Substitutions in a nanobody designed against CdiI

The starting design was a 119-residue nanobody modelled against CdiI from Gammaproteobacteria. Nothing here was measured: all structures and outcomes are predictions.

Target sequence: MADFEYYIKVGMALRCNSEGLWYLSMGDQVFFLQEEESFWRVLVLLEKPYEEVREKLEGGFCYLNVVLAGLDSESDYWIGLALSWIEQGGVEVSDVLLARLEGVVEGRSASQKNRHKAFSVLRKTGG

Starting design: QLQLVESGGGLVQPGGSLRLSCEASGFTYYLNSDYWYRQAPGKQRELVAFISSSGTTYYADSVKGRFTISRDNAKNTVYLQMNSLRPEDTAIYYCAKEVYRRKDPLTYWGKGTPVTVSS

Here is the predicted structure of the unmutated complex.
């Protein structure tokens, strides 16, 4: 039983139950968002401005894991959207986030533009 | 290729117990989550239980307190201990395993094991 529902698109609903467990419903299947990697299923949230998503989702949702999934995606498109959420103040700086941003700077999946954005975040937050 | 095989189903009287097993072969991934679903004749498939790679569990309200999901990583096997069985627990039970890769999670399904709870 879900205490909260947010329809990302037709046939794809993000829900939270009374115990605080977040899950994605797709037809008769349920996918619990209990692992960092499980948030790959909700990468589509990055296609909306952070403030829009924050306004629709009630507390306890792990926005950081959406950003980390985007940064780990090996896709310049998703990396750029994740960086945009970071620039909008969507997640607090953490050692995990900094390590993933370093991976973007040093990797080969991101465009020069997005590598520069990732580097800019690293300079502002950890020096 | 990852394959899942359920076993342990059968006919049992109300109030009885069964232990279902879901053995995985060909498995090489580090992280996975495990699910048990069931489908009764004429009904939609429904989630019964879940266990995350770190051990967080979930149970459907209809089975909470009676069913227990567990995992033995050494045997690559997930269990569903079903106690105090009721006729409404009659269904084909399926295990499913969500496996994480760098790009996409993948879900694998077993073929199902039938459970009948009847006098």
């Amino acid at each position: 039983m879900a205490d909260f529902e947010y329809y990302i698109k037709v046939g794809m609903a993000l829900r939270c139950n009374s115990e605080g467990l977040w899950y994605l419903s797709m037809g008769d299947q349920v996918f619990f968002l209990q692992e960092e990697e499980s948030f790959w299923r909700v990468l589509v949230l990055l296609e909306k401005p952070y403030e829009e998503v924050r306004e629709k989702l009630e507390g306890g949702f792990c926005y950081l894991n959406v950003v980390l999934a985007g940064l780990d995606s090996e896709s310049d498109y998703w990396i750029g959207l994740a960086l945009s959420w970071i620039e909008q103040g969507g997640v607090e700086v953490s050692d995990v986030l900094l390590a993933r941003l370093e991976g973007v700077v040093e990797g080969r999946s991101a465009s020069q533009k997005n590598r520069h954005k990732a580097f800019s975040v690293l300079r502002k937050t950890g020096g | 290729q990852l394959q899942l095989v359920e076993s342990g189903g059968g006919l049992v009287q109300p109030g009885g117990s069964l232990r279902l097993s879901c053995e995985a072969s060909g498995f090489t991934y580090y992280l996975n989550s495990d699910y048990w679903y069931r489908q009764a004749p004429g009904k939609q498939r429904e989630l019964v239980a879940f266990i995350s790679s770190s051990g967080t569990t979930y149970y459907a309200d209809s089975v909470k307190g009676r069913f227990t999901i567990s995992r033995d990583n050494a045997k690559n096997t997930v269990y569903l201990q079903m106690n105090s069985l009721r006729p409404e627990d009659t269904a084909i039970y399926y295990c499913a395993k969500e496996v994480y890769r760098r790009k996409d999670p993948l879900t694998y399904w077993g073929k199902g094991t039938p459970v009948t709870v009847s006098s």

Numbering is sequential along each chain and follows no antibody scheme. The nanobody lay along a target strand, where its Y35 and Y37 hydrogen-bonded to the backbone of target F32 and V30. Binder L47, F50 and Y58 gathered around target F32, and framework R45 formed a salt bridge with target D28. CDR3 reached across the target's helical residues E37, S38, W40 and R41.

1. The first mutant combined F50L and Y100S. It was predicted to bind far more weakly than the starting design, which was retained. F50 in CDR2 had rested against target F32 and Q34, and Y100 in CDR3 against target E35, E37 and S38. The mutant could not be placed reliably. Losing two aromatic rings plausibly cost packing, but their effects were not separated.

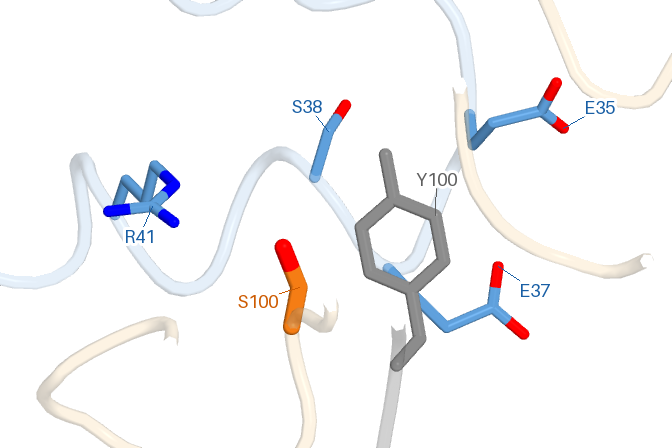
Y100S is overlaid on the earlier pose near target E35, E37, S38 and R41, with the old side chain gray, the new one orange and target residues blue. Dashes in these pictures mark polar contacts in a single prediction; the text goes by what most predictions agree on, which may be fewer bonds.

2. Introduced into the starting design, K103F and P105K produced a large loss in predicted binding. These CDR3 positions had lain against target W40 and R41, respectively, and no dependable pose remained. A lysine beside that arginine may have been repelled, and removing proline may have loosened the loop.

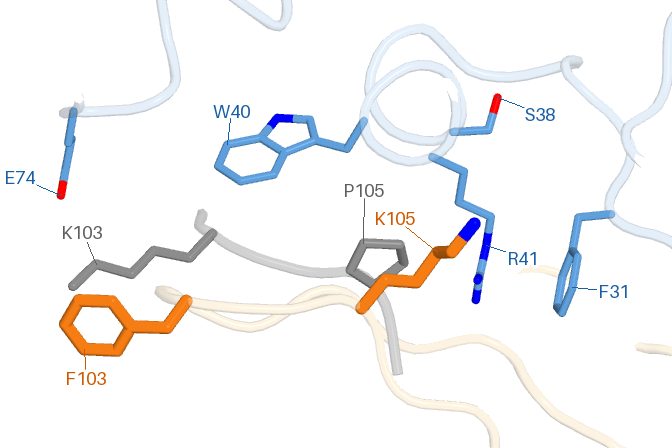
K103F and P105K are overlaid on the earlier pose near target W40, R41 and E74.

3. With Y35E, S53K and P105M, expected affinity fell sharply. Y35 in CDR1 had packed against target F31 and F32, S53 in CDR2 had hydrogen-bonded to target E35, and P105 had met target R41. The new arrangement was uncertain. A charge placed against two phenylalanines was one plausible cost among the three changes.

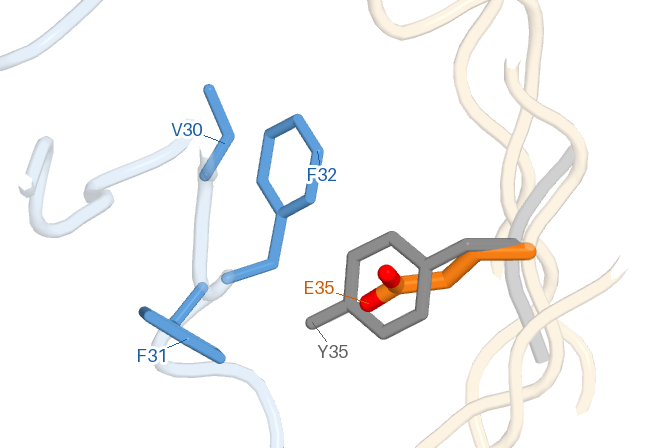
Y35E is overlaid on the earlier pose beside target V30, F31 and F32.

4. The F50I mutant's predicted affinity decreased greatly. The binder's phenylalanine had contacted target F32 and Q34, and with isoleucine no convincing complex emerged. Since this substitution came alone, hydrophobicity appeared insufficient here: the reach and flat face of the ring probably mattered.

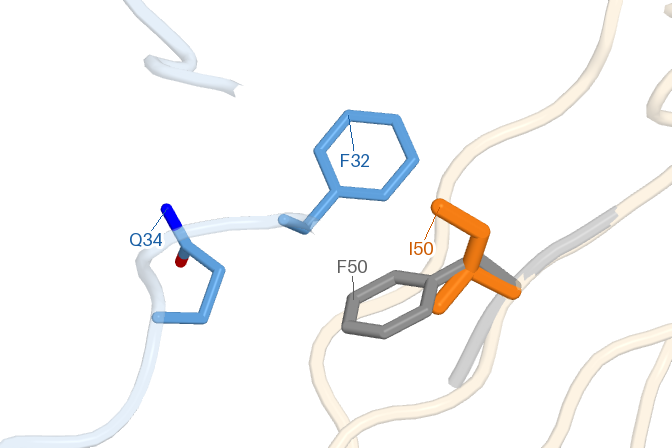
F50I is overlaid on the earlier pose beside target F32 and Q34.

5. The binder bearing Y58D was predicted to stick far worse than the starting design, still the best design so far. This CDR2 tyrosine had covered target L21 and F32. The mutant's position was unresolved, but a short, charged aspartate seemed a poor match for that nonpolar patch.

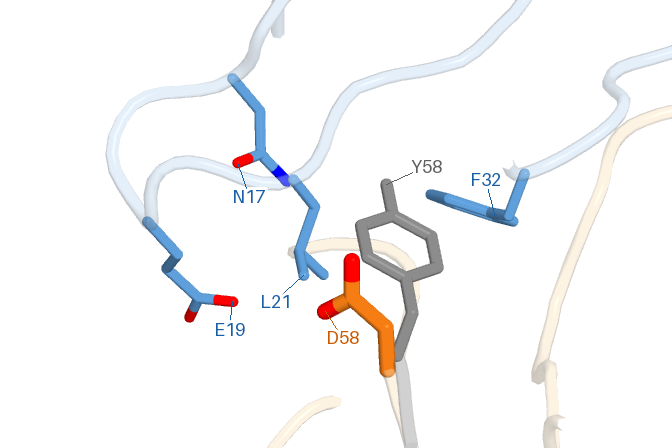
Y58D is overlaid on the earlier pose near target N17, E19, L21 and F32.

6. The next mutant carried L31K. It was predicted to bind far more strongly and became the best design so far. Leucine at this CDR1 position had only grazed target E37, whereas lysine lay against target E35 and formed salt bridges with both glutamates. Matching an acidic patch with a positive charge was the likely reason.

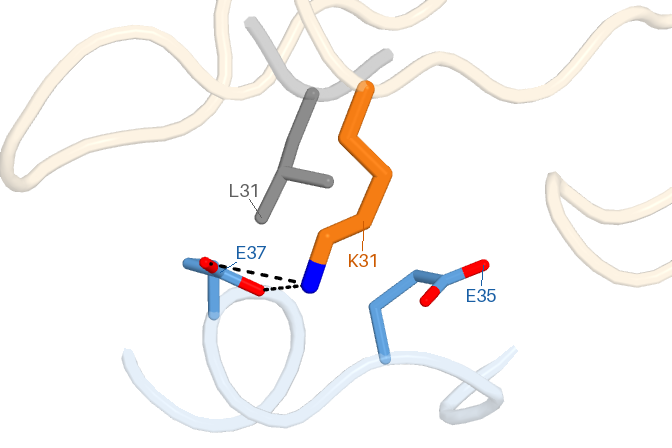
L31K is shown with target E35 and E37.

7. Added to the L31K design, F50D, D104Y and P105W produced a large loss in computed binding and were dropped. F50 had contacted target F32 and Q34, while D104 and P105 in CDR3 had met target W40 and R41. No trustworthy pose was found. Losing the ring at binder position 50 may have sufficed, though the bulky loop residues could also have interfered.

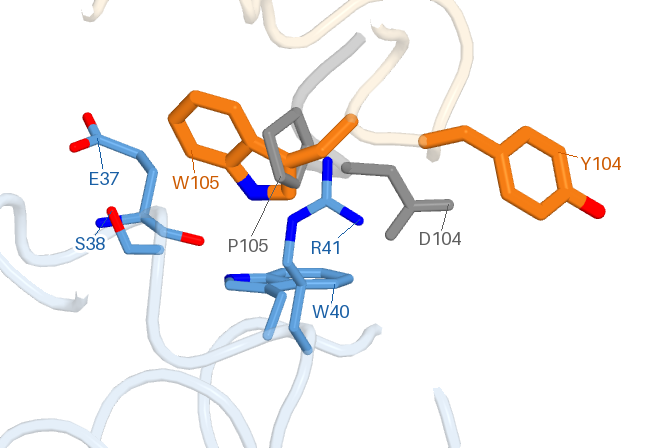
P105W and D104Y are overlaid on the earlier pose near target E37, S38, W40 and R41.

8. With K103G and T107I, expected affinity increased, and both CDR3 substitutions were carried forward. Glycine gave up the lysine's salt bridge to target E74 and most of its contact with target W40, but binder R102 took over the bridge. I107 exchanged a hydrogen bond to target R41 for packing against target F31. That nonpolar contact may have helped, although neither substitution was tested alone.

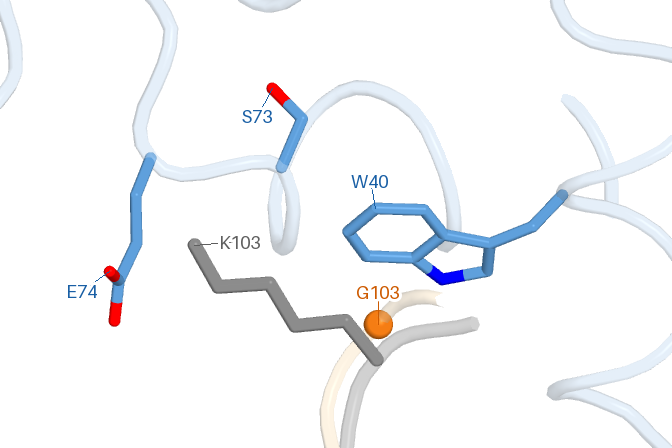
K103G is shown with target W40, S73 and E74.

9. The predicted affinity of the mutant with R101P, G103P and D104R increased, making it the best design so far. Within CDR3, P103 settled against target S73 and E74, and R104 lay against target W40, which G103 and D104 had only brushed. Binder R102 gained contact with target D72, while binder S53 lost a hydrogen bond to target E35. Position 101 made no lasting contact before or after. Added packing and a loop stiffened by prolines could both have contributed.

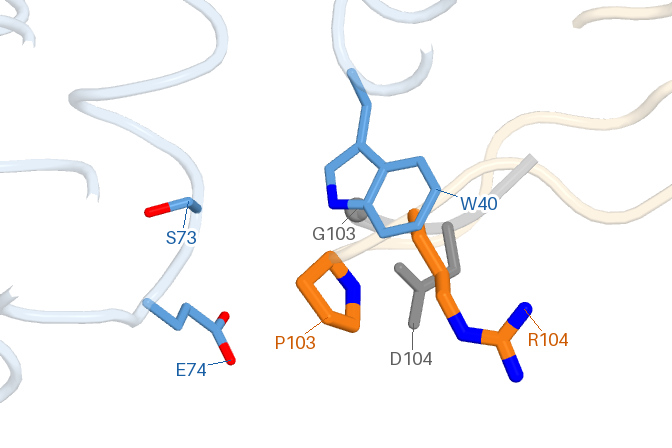
G103P and D104R are shown with target W40, S73 and E74.

10. The binder bearing S54D and I107L was predicted to stick far worse than mutant 9. S54 in CDR2 had sat at the edge of target E35, and I107 against target F31. The mutant could not be positioned with confidence. Repulsion between acids, or a poor fit of leucine's different branching, might have been responsible.

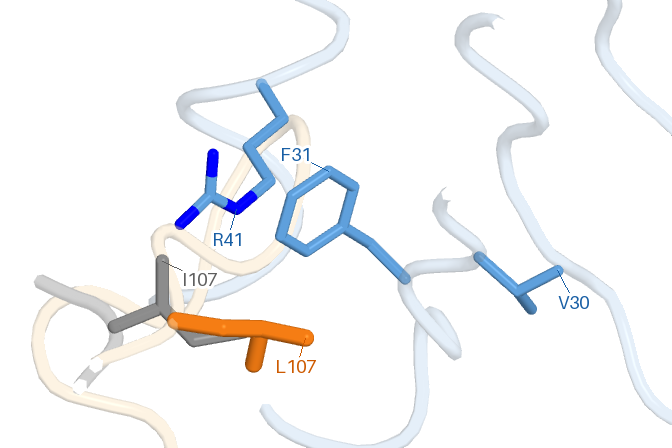
I107L is overlaid on the earlier pose near target V30, F31 and R41.

11. R104D and L106F were evaluated together. This binder was predicted to bind more weakly than mutant 9. Aspartate kept little of the arginine's contact with target W40, and binder position 106 remained marginal to target R41 despite its new ring. Binder R102 reached target W40, but packing against target M1, Q29 and V30 was reduced. The short aspartate probably covered the tryptophan less well.

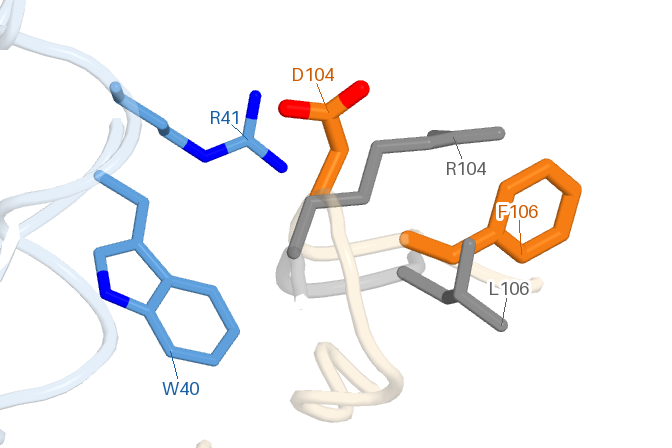
R104D and L106F are shown with target W40 and R41.

12. Introduced into mutant 9, R102H produced about no net change in predicted binding and was not kept. The CDR3 arginine had leaned on target D72. Histidine hydrogen-bonded to that residue's backbone and to target E74, against which it also packed. The two sets of contacts were apparently of similar worth.

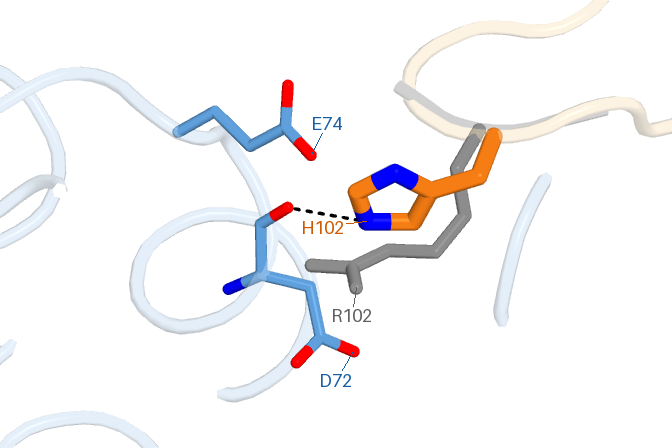
R102H is shown with target D72 and E74.

13. With K31R, R104L and I107T, expected affinity decreased. Binder R31 kept the salt bridges to target E35 and E37 but lacked the lysine's packing. L104 scarcely reached target W40, and T107 traded contact with target F31 for a hydrogen bond to target R41. Packing thinned at all three sites, so the loss could not be assigned to one.

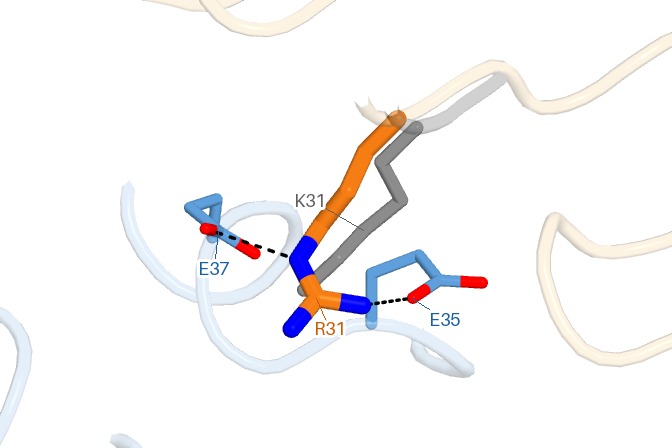
K31R is shown with target E35 and E37.

14. The predicted affinity of the mutant with Y100I and I107V decreased greatly. Binder I100 still contacted target E35 and E37, but the shorter V107 only skimmed target F31 and R41. Binder Y35 also lost its packing against target V30 and F31, and binder K31 against target E37. Together, the smaller side chains seemed to loosen the interface beyond CDR3.

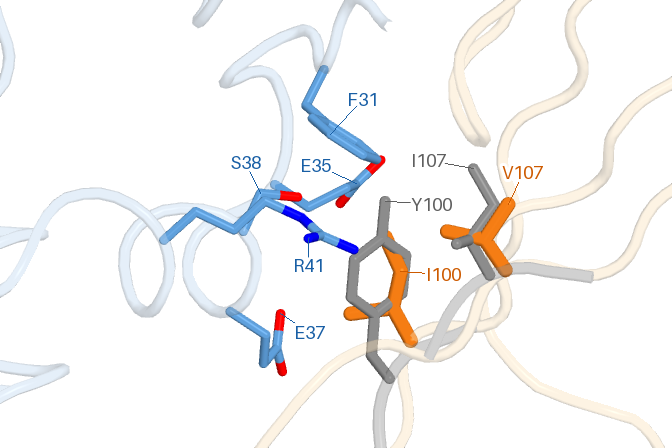
Y100I and I107V are shown with target F31, E35, E37 and R41.

15. The binder bearing K31Y was predicted to stick worse than mutant 9. Tyrosine preserved the packing against target E35 and E37 and hydrogen-bonded to the latter, but the salt bridges were gone. This single substitution suggested that charge mattered here beyond filling space.

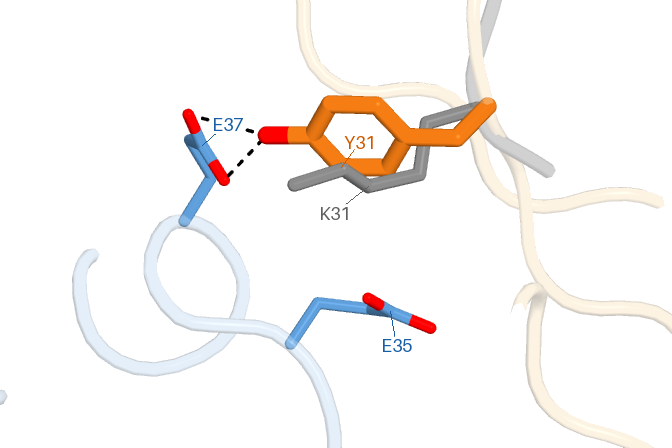
K31Y is shown with target E35 and E37.

16. Another mutant combined F50L, S53R and L106E. It was predicted to bind far more weakly than mutant 9. Binder R53 gained salt bridges with target E35 and E37, but L50 lost target Q34 while keeping F32, and E106 made no steady contact where leucine had grazed target R41. Binder Y35 and K31 lost packing too. The new bridges, to glutamates already paired with K31, apparently could not compensate.

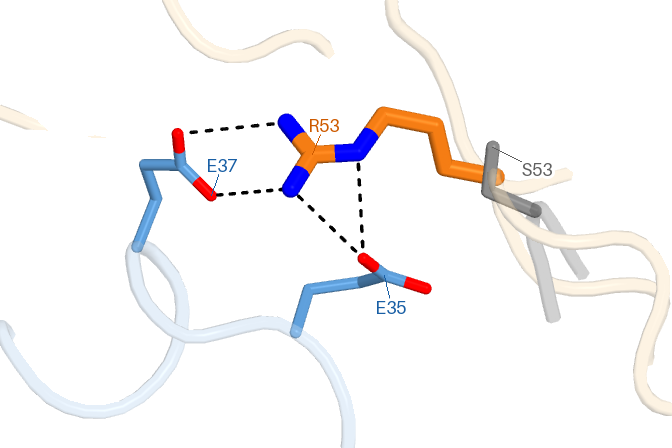
S53R is shown with target E35 and E37.

17. Introduced into mutant 9, K31Y and S33Y produced a large loss in predicted binding. In CDR1, S33 had hardly reached target E35, whereas Y33 packed against target F32, Q34, E35 and S38 and added hydrogen bonds. However, the salt bridges from position 31 vanished, binder Y35 lost packing against target V30 and F31, and binder S53 lost its backbone hydrogen bond to target E35. The ring at position 33 may have made its contacts by displacing its neighbours.

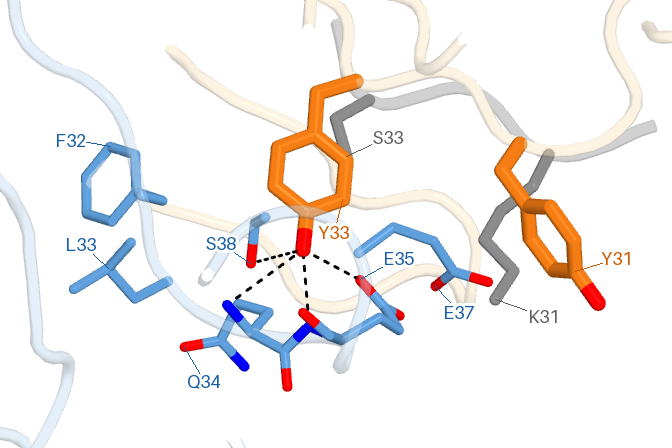
S33Y and K31Y are shown with target F32, Q34, E35, E37 and S38.

The best design overall was mutant 9, which differed from the start by L31K, R101P, K103P, D104R and T107I. Its interface was modelled with confidence, and it was predicted to bind far more strongly than the starting design.

Final design: QLQLVESGGGLVQPGGSLRLSCEASGFTYYKNSDYWYRQAPGKQRELVAFISSSGTTYYADSVKGRFTISRDNAKNTVYLQMNSLRPEDTAIYYCAKEVYPRPRPLIYWGKGTPVTVSS

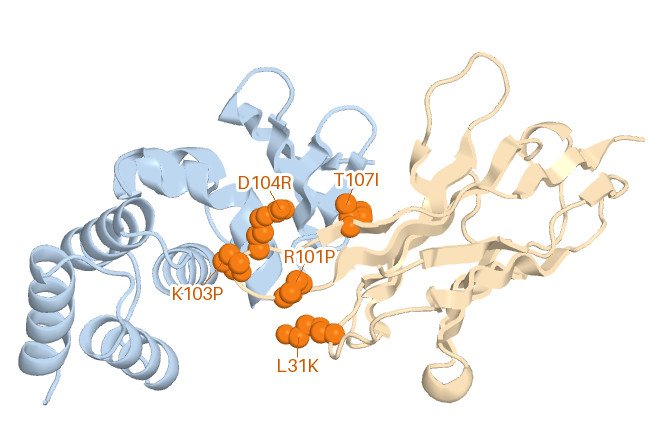
The final complex is shown with the target pale blue, the binder pale orange and the side chains that differ from the start as orange spheres.

Against this target, the predictions favored aromatic side chains at binder positions 50 and 58, around target F32, and a lysine at 31 to pair with target E35 and E37. Single substitutions supported each of these. On the less direct evidence of combined substitutions, they favored keeping binder Y35, Y100 and P105, with isoleucine at 107 against target F31, proline at 103 against target S73 and E74, and arginine at 104 against target W40. Binder position 102 accepted arginine or histidine. The predictions disfavored shrinking the interface aromatics, placing acids against the target's phenylalanines, and adding contacts at the expense of packing along the target strand.